The target is glutathione S-transferase delta/epsilon11 from Crustacea.

Target sequence: MSFSSCSVEFIYMAASPPCRAVWMCIKELGIDVDMRHIDMYKKAEHTQPWFVKLNPQHTVPTINDDGFILWESRAILGYLVNKYGKDDQLYPTEPQKRALVDRMLYFDIGTLYKSMVDYFQPILYMGSSGDPQKANQLKSSLDYLDQYLEIEEYVAGDNLTIADLAILATVTHLEGVEWSYKSYENIFRWVTKLKTELPYYNECNQGGINMFKDWVKLRREQAAATAAEEAAKSVRKNSRT

Starting minibinder: FLDGPQLRLLGEDLVEEIGFEAAAERMNLTEKELDDVLNGRPISKDSLFRSNIHMLQNGIINDEDDQVAFVFHASR

A model of the two together, with the target as the first chain:
């Protein structure tokens, strides 16, 4: 009989920044989970009745902790520390420290992650030109983050918290679209430090970034081929009749 | 996975081959959505993914497993 009678099911996709954040938290806490990678394209598992029954918003990450179903990665992070943490370091219970962690989690979903998705999603899915206003919103989000890291070693204070894991996954996703954050010297220092400090970084975070980067490269090559095909069709039509 | 421009190219070929209404049905797009695609206007991300999933499952496109395409679609 296993000494661990609790097996958290972790439903995820490896390239997803919110999934990578939760995965890093799982490793930091040292908890055993049932890793369930789902196919969100060919099988469209996120739309199947079994998943929609668990999570009507059909999003990843989703956890199932012995019948307790939870989605929203930033809520999952807090839940895992509260239930499975050996101490409260990753999510302090002291009200002022917790408020600072919570503030950074809301900054991630409402400002940083949002501005990244708003700028890149139309480009990657619709072939749109980059909207300069959305680019400025992303730059402003990174400016705020850089300011927070000027005076604090981690995003919410002196110690690593779940806010660092969430924001690290968000920021490093930019590497896949070749959006450099190196000019934000405090972000760059903080990312570089965490890449060396977190022994699970390559497995939980870098692997998914590499998958995303490879996909973006393929998309850019296909876009160039598509543009060349359109141009060739136009030239043939005009030149022969 | 077909992004906006690739979907437009497929749509143009299908309209020429089988006509506008049949192309919309084949691509699992409304006629308004197909019109938007053909004119380079954006459609919703839900419509884009619904169309791609339909075409893959029915052999209209033959893509490899491209799960990464969903990184922004259903990630929270």

All structures and binding effects here were computed rather than measured, and they may be mistaken.

The first design made two changes, D63E and V71M, to the starting minibinder, which served as the parent sequence. Asp63 had grazed the target's Tyr41, while Val71, also in a loop, rested against its Met13, Ala15 and Phe212. The predicted effect was negative. No reliable pose emerged. Methionine may have been too long for that hydrophobic spot, though either change could have been responsible.

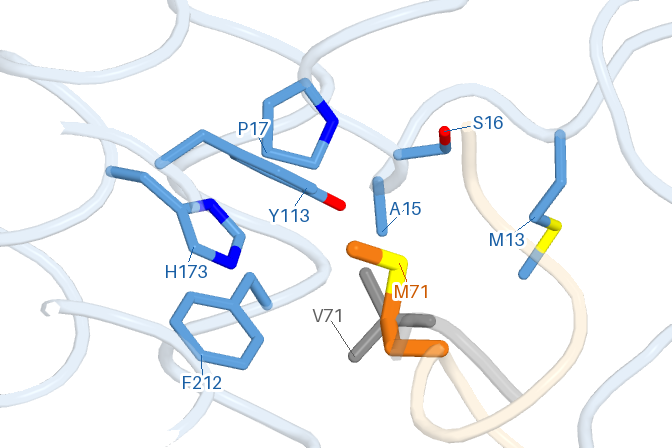
V71M, with the old side chain gray, the new one orange, and target residues including Met13, Ala15 and Phe212 blue. The close-ups each come from a single predicted structure, whose polar contacts are dashed; some don't hold up in repeat predictions, and the text doesn't count them.

L48R came paired with S75F. Helical Leu48 had leaned on target Tyr125, and loop residue Ser75 had touched target Pro18 and hydrogen-bonded to Ser16 and Tyr113. This design was inferior by the score. Its placement was uncertain, perhaps because it gave up both a hydrophobic contact and a small hydrogen-bonding side chain.

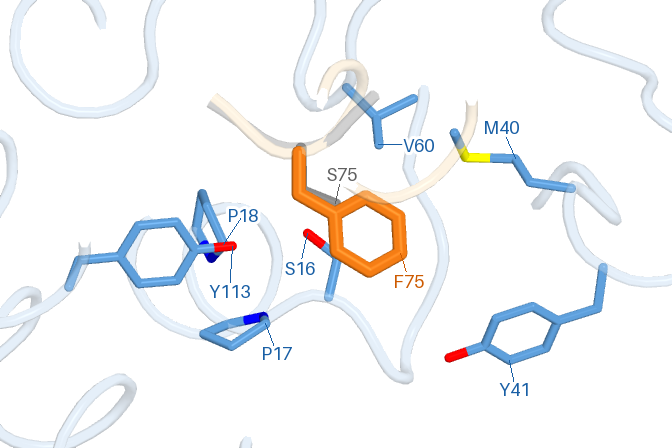
S75F beside target Ser16, Pro18 and Tyr113.

Next came L56K and Q67D. Helical Leu56 had lain against the target's Tyr41 and Lys42, while loop residue Gln67 skimmed its Met13, His37, Ile38 and Tyr41. The pair was far superior by the score and entered the parent sequence. Lys56 kept leucine's partners, Asp67 hydrogen-bonded to the target's Met40 backbone despite the like charge of nearby Asp39, and binder Asp65 reached target Tyr41. The new bond may have helped, but the two changes could not be separated.

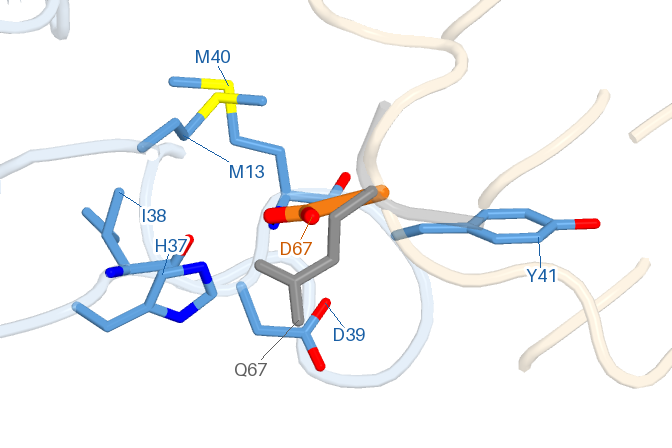
Q67D near target Asp39, Met40 and Tyr41.

Another design combined L48P with A69K. Leu48 had touched target Tyr125 and Met126; loop residue Ala69 had sat against target Trp215, its backbone bonded to Tyr125. The predicted effect was strongly negative, with no dependable pose. Proline could have disturbed the helix, or lysine could have crowded a space suited to alanine.

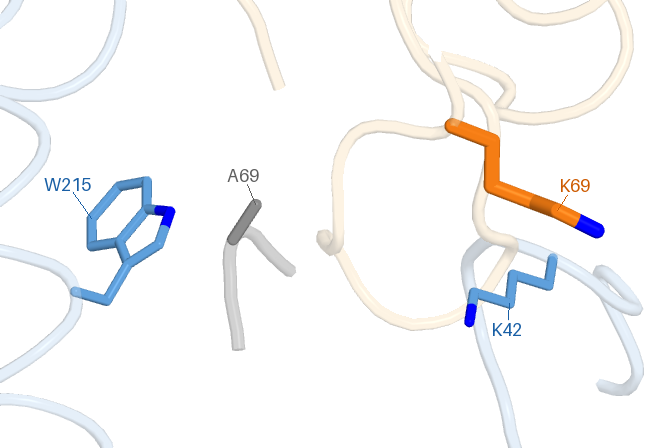
A69K laid onto the parent's pose, with target Lys42 and Trp215.

D67I, made alone, replaced the aspartate bonded to the backbone of target Met40. By the score, it was far inferior. The binder could not be placed with confidence, suggesting that this position needed a polar group, which isoleucine lacks.

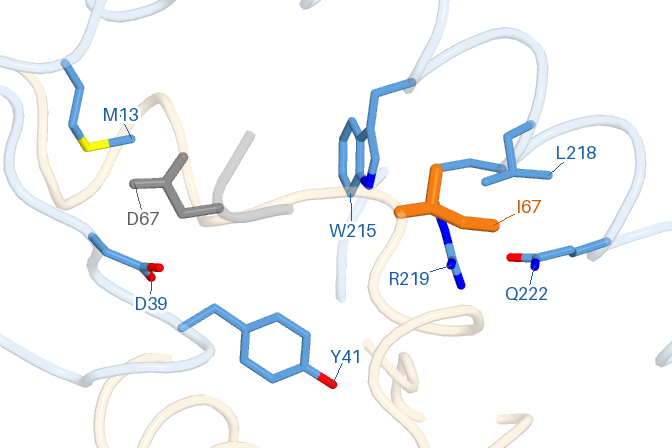
D67I overlaid on the parent's pose, near target Met13, Asp39 and Tyr41.

Q57I altered a helical glutamine that only brushed target Lys42, Lys43 and Ala44. It had a large negative predicted effect. Isoleucine found no lasting partner, and binder Leu48 and Lys56 lost touch with target Met126 and Lys42, respectively. A polar side chain may suit this lysine-rich edge, although the contacts hardly explained the size of the drop.

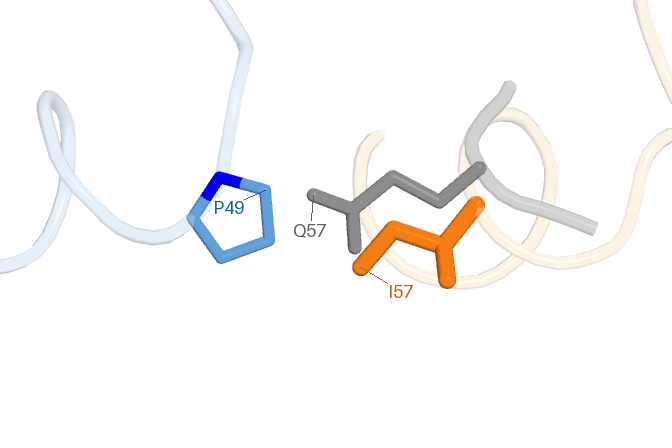
Q57I with target Pro49, the old binder laid onto the new pose.

F70I exchanged a loop phenylalanine that had nestled against target Met40 and Tyr41. The result was much inferior by the score. Isoleucine kept both partners, while contacts shifted elsewhere: binder Ile53 left target Ala44, and binder Asp67 lost its hydrogen bond. A flat aromatic ring probably fitted this methionine and tyrosine surface better than a smaller, branched side chain.

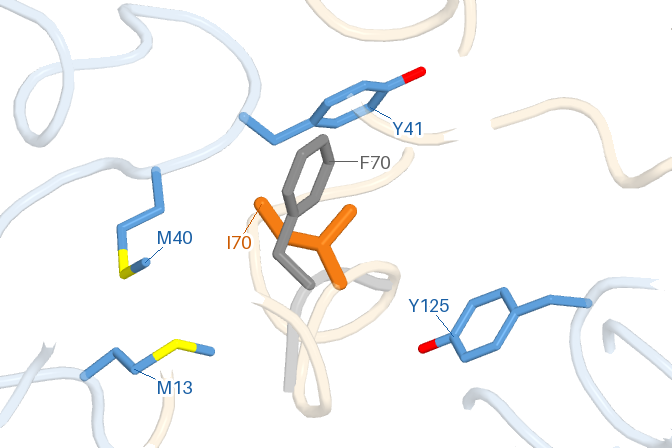
F70I among target Met13, Met40, Tyr41 and Tyr125.

With V71D, an aspartate replaced the valine touching target Ala15 and Phe212. The predicted effect was sharply negative. No convincing pose remained, plausibly because burying a charge among nonpolar side chains is costly.

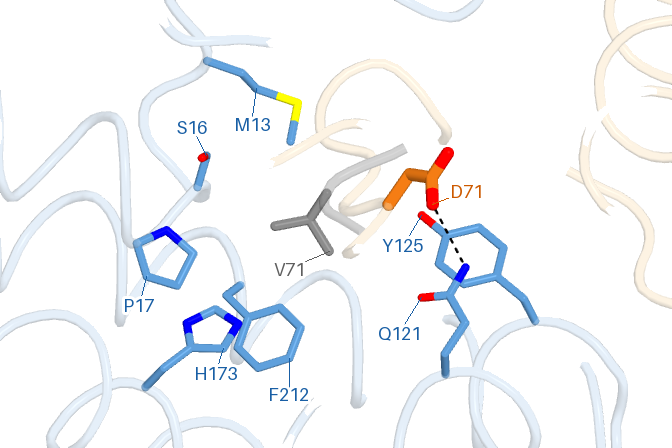
V71D with target residues including Met13, His173 and Phe212.

L48V and D67F were tried together, changing the leucine on target Tyr125 and Met126 and the aspartate bonded to target Met40. The score rated this design far inferior, and its pose was unresolved. Phenylalanine cannot make aspartate's hydrogen bond, and valine is less comfortable in a helix than leucine, so both may have contributed.

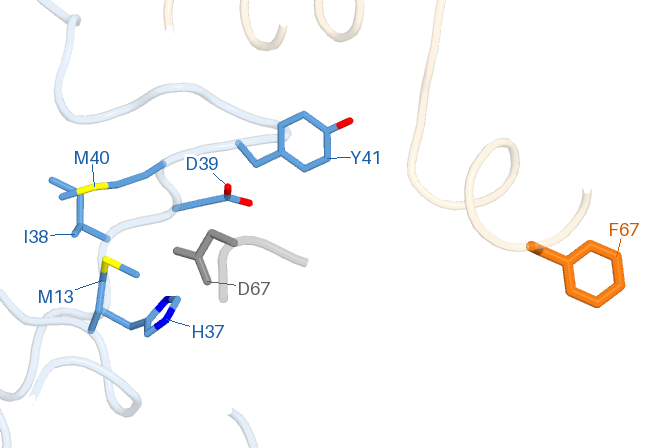
D67F placed on the parent's pose, beside target His37, Asp39 and Met40.

H73M changed a loop histidine in faint contact with target His46. The predicted effect was roughly neutral, and the parent sequence stayed as it was. Methionine settled against that same target residue, but the closer contact apparently added little.

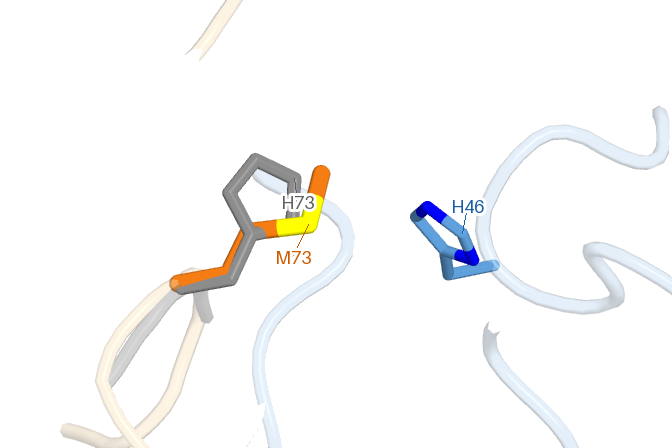
H73M next to target His46.

Two helical positions changed in E12R and K56V. Glu12 had formed a salt bridge with target Lys233, and Lys56 had rested on target Tyr41 and Lys42. The combination proved inferior by the score. Arg12 bridged to target Glu230 instead, and Val56 retained lysine's partners. Elsewhere, the binder gained hydrogen bonds to target Lys42, but its Asp65 and Ser75 lost packing contacts. These trades pointed to no single cause.

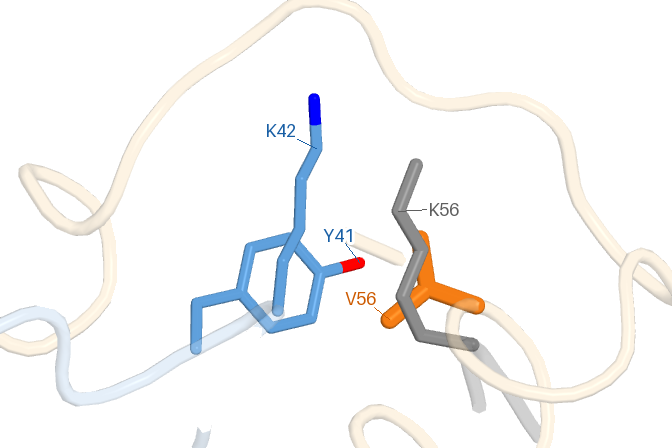
K56V alongside target Tyr41 and Lys42.

I60V altered a loop residue with no persistent target contact, while the accompanying D67Q returned the aspartate at target Met40 to glutamine. Their predicted effect was negative. Gln67 hydrogen-bonded to the target backbone at Met40 and Tyr41, but binder Phe1 stopped packing against target Tyr41, and binder Lys45 lost target Gln121. Shorter aspartate may have seated the loop better, though I60V could also have mattered.

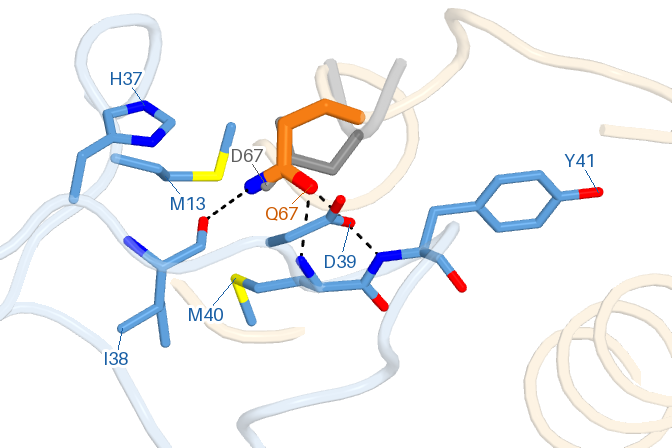
D67Q amid target His37, Asp39, Met40 and Tyr41.

A74M enlarged a loop alanine that touched the target's Met40 and Thr59 and paired backbone to backbone with its Val60. The score was essentially unchanged, so the change was not kept. Methionine preserved those contacts and added target His58, a gain possibly offset by contacts lost at binder Leu48, Lys56 and Asp67.

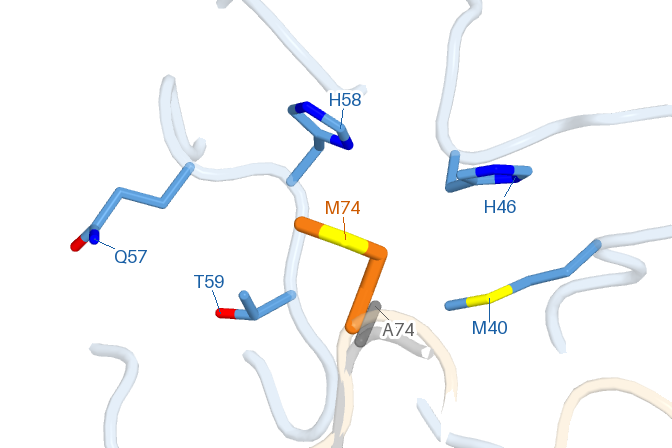
A74M near target Met40, His58 and Thr59.

In D66I, the outgoing loop aspartate had made only glancing contact with target Tyr41 and Met211. The design came out far inferior by the score. It had no trustworthy pose, which such light contacts did not explain; aspartate may have helped shape the loop.

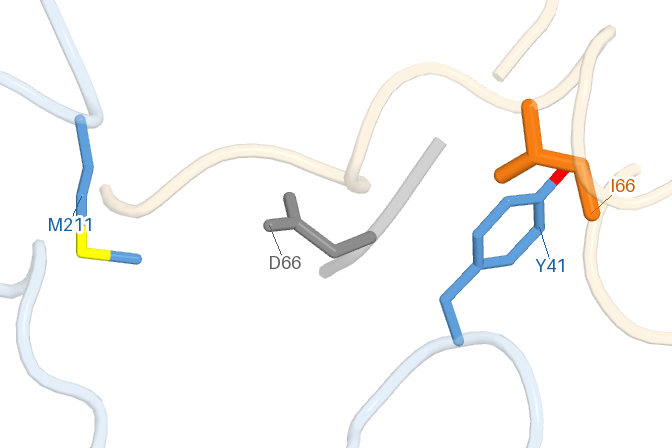
D66I superimposed on the parent's pose, with target Tyr41 and Met211.

D67Y put tyrosine in place of the aspartate that lay near target Asp39 and bonded to Met40. A strongly negative predicted effect followed, and the binder's position was again uncertain. Any relief from charge repulsion seemed outweighed by trading a compact polar group for a bulky ring.

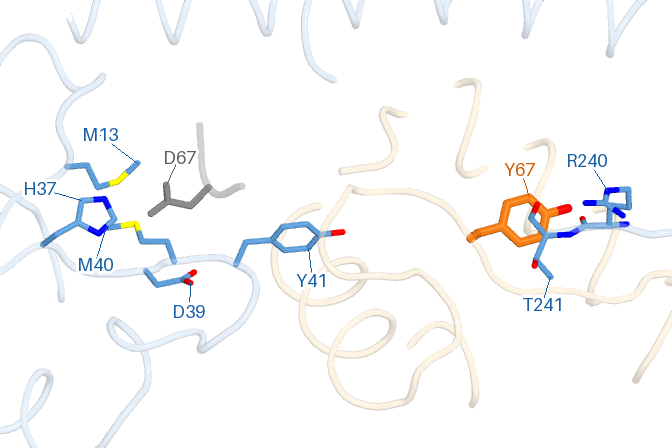
D67Y laid onto the parent's pose, by target His37, Asp39, Met40 and Tyr41.

K45Y replaced a helical lysine that had touched and hydrogen-bonded to target Gln121. The predicted effect was positive, and the change joined the parent sequence. Tyr45 lay across target Gln121, Tyr125 and Met126, while binder Phe72 gained contact with target Gln121 and binder Gln57 bonded to the backbone of target Lys42. The broad ring likely covered this partly hydrophobic patch better than lysine had.

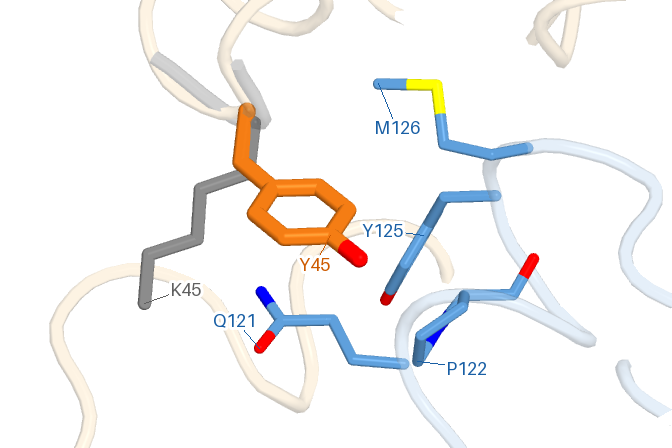
K45Y with target Gln121, Pro122, Tyr125 and Met126.

The best design carried K45Y, L56K and Q67D. It was far superior to the start by the score, with a confidently predicted interface.

Final sequence: FLDGPQLRLLGEDLVEEIGFEAAAERMNLTEKELDDVLNGRPISYDSLFRSNIHMKQNGIINDEDDDVAFVFHASR

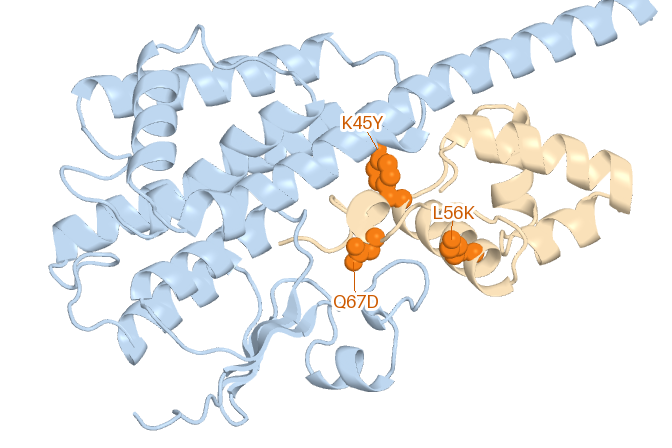
The final complex, with the target pale blue, the binder pale orange and side chains that differ from the start as orange spheres.

The predictions favored a binder whose C-terminal loop laid hydrophobic side chains against the target: aromatic Phe70 on target Met40 and Tyr41, compact Val71 on target Ala15 and Phe212, and Phe72 among target Val117, Phe120, Leu124 and Tyr125. Beyond them, binder Ser75 supplied hydrogen bonds, and Arg76 made a salt bridge to target Glu72. Phe72 and Arg76 were never varied, so their importance was inferred from contacts alone.

On the binder's fourth helix, the predictions favored tyrosine at 45, joining Leu48 over target Tyr125 and Met126, and polar glutamine at 57. Lysine at 56 was never tested alone. Position 67 did best with a small hydrogen-bond acceptor, aspartate, which in the final model bonded to target His37. Positions 73 and 74 tolerated methionine without gain. The changes to avoid, as modelled, were hydrophobic or aromatic residues at 67, isoleucine at 57, 66 or 70, and a negative charge at 71.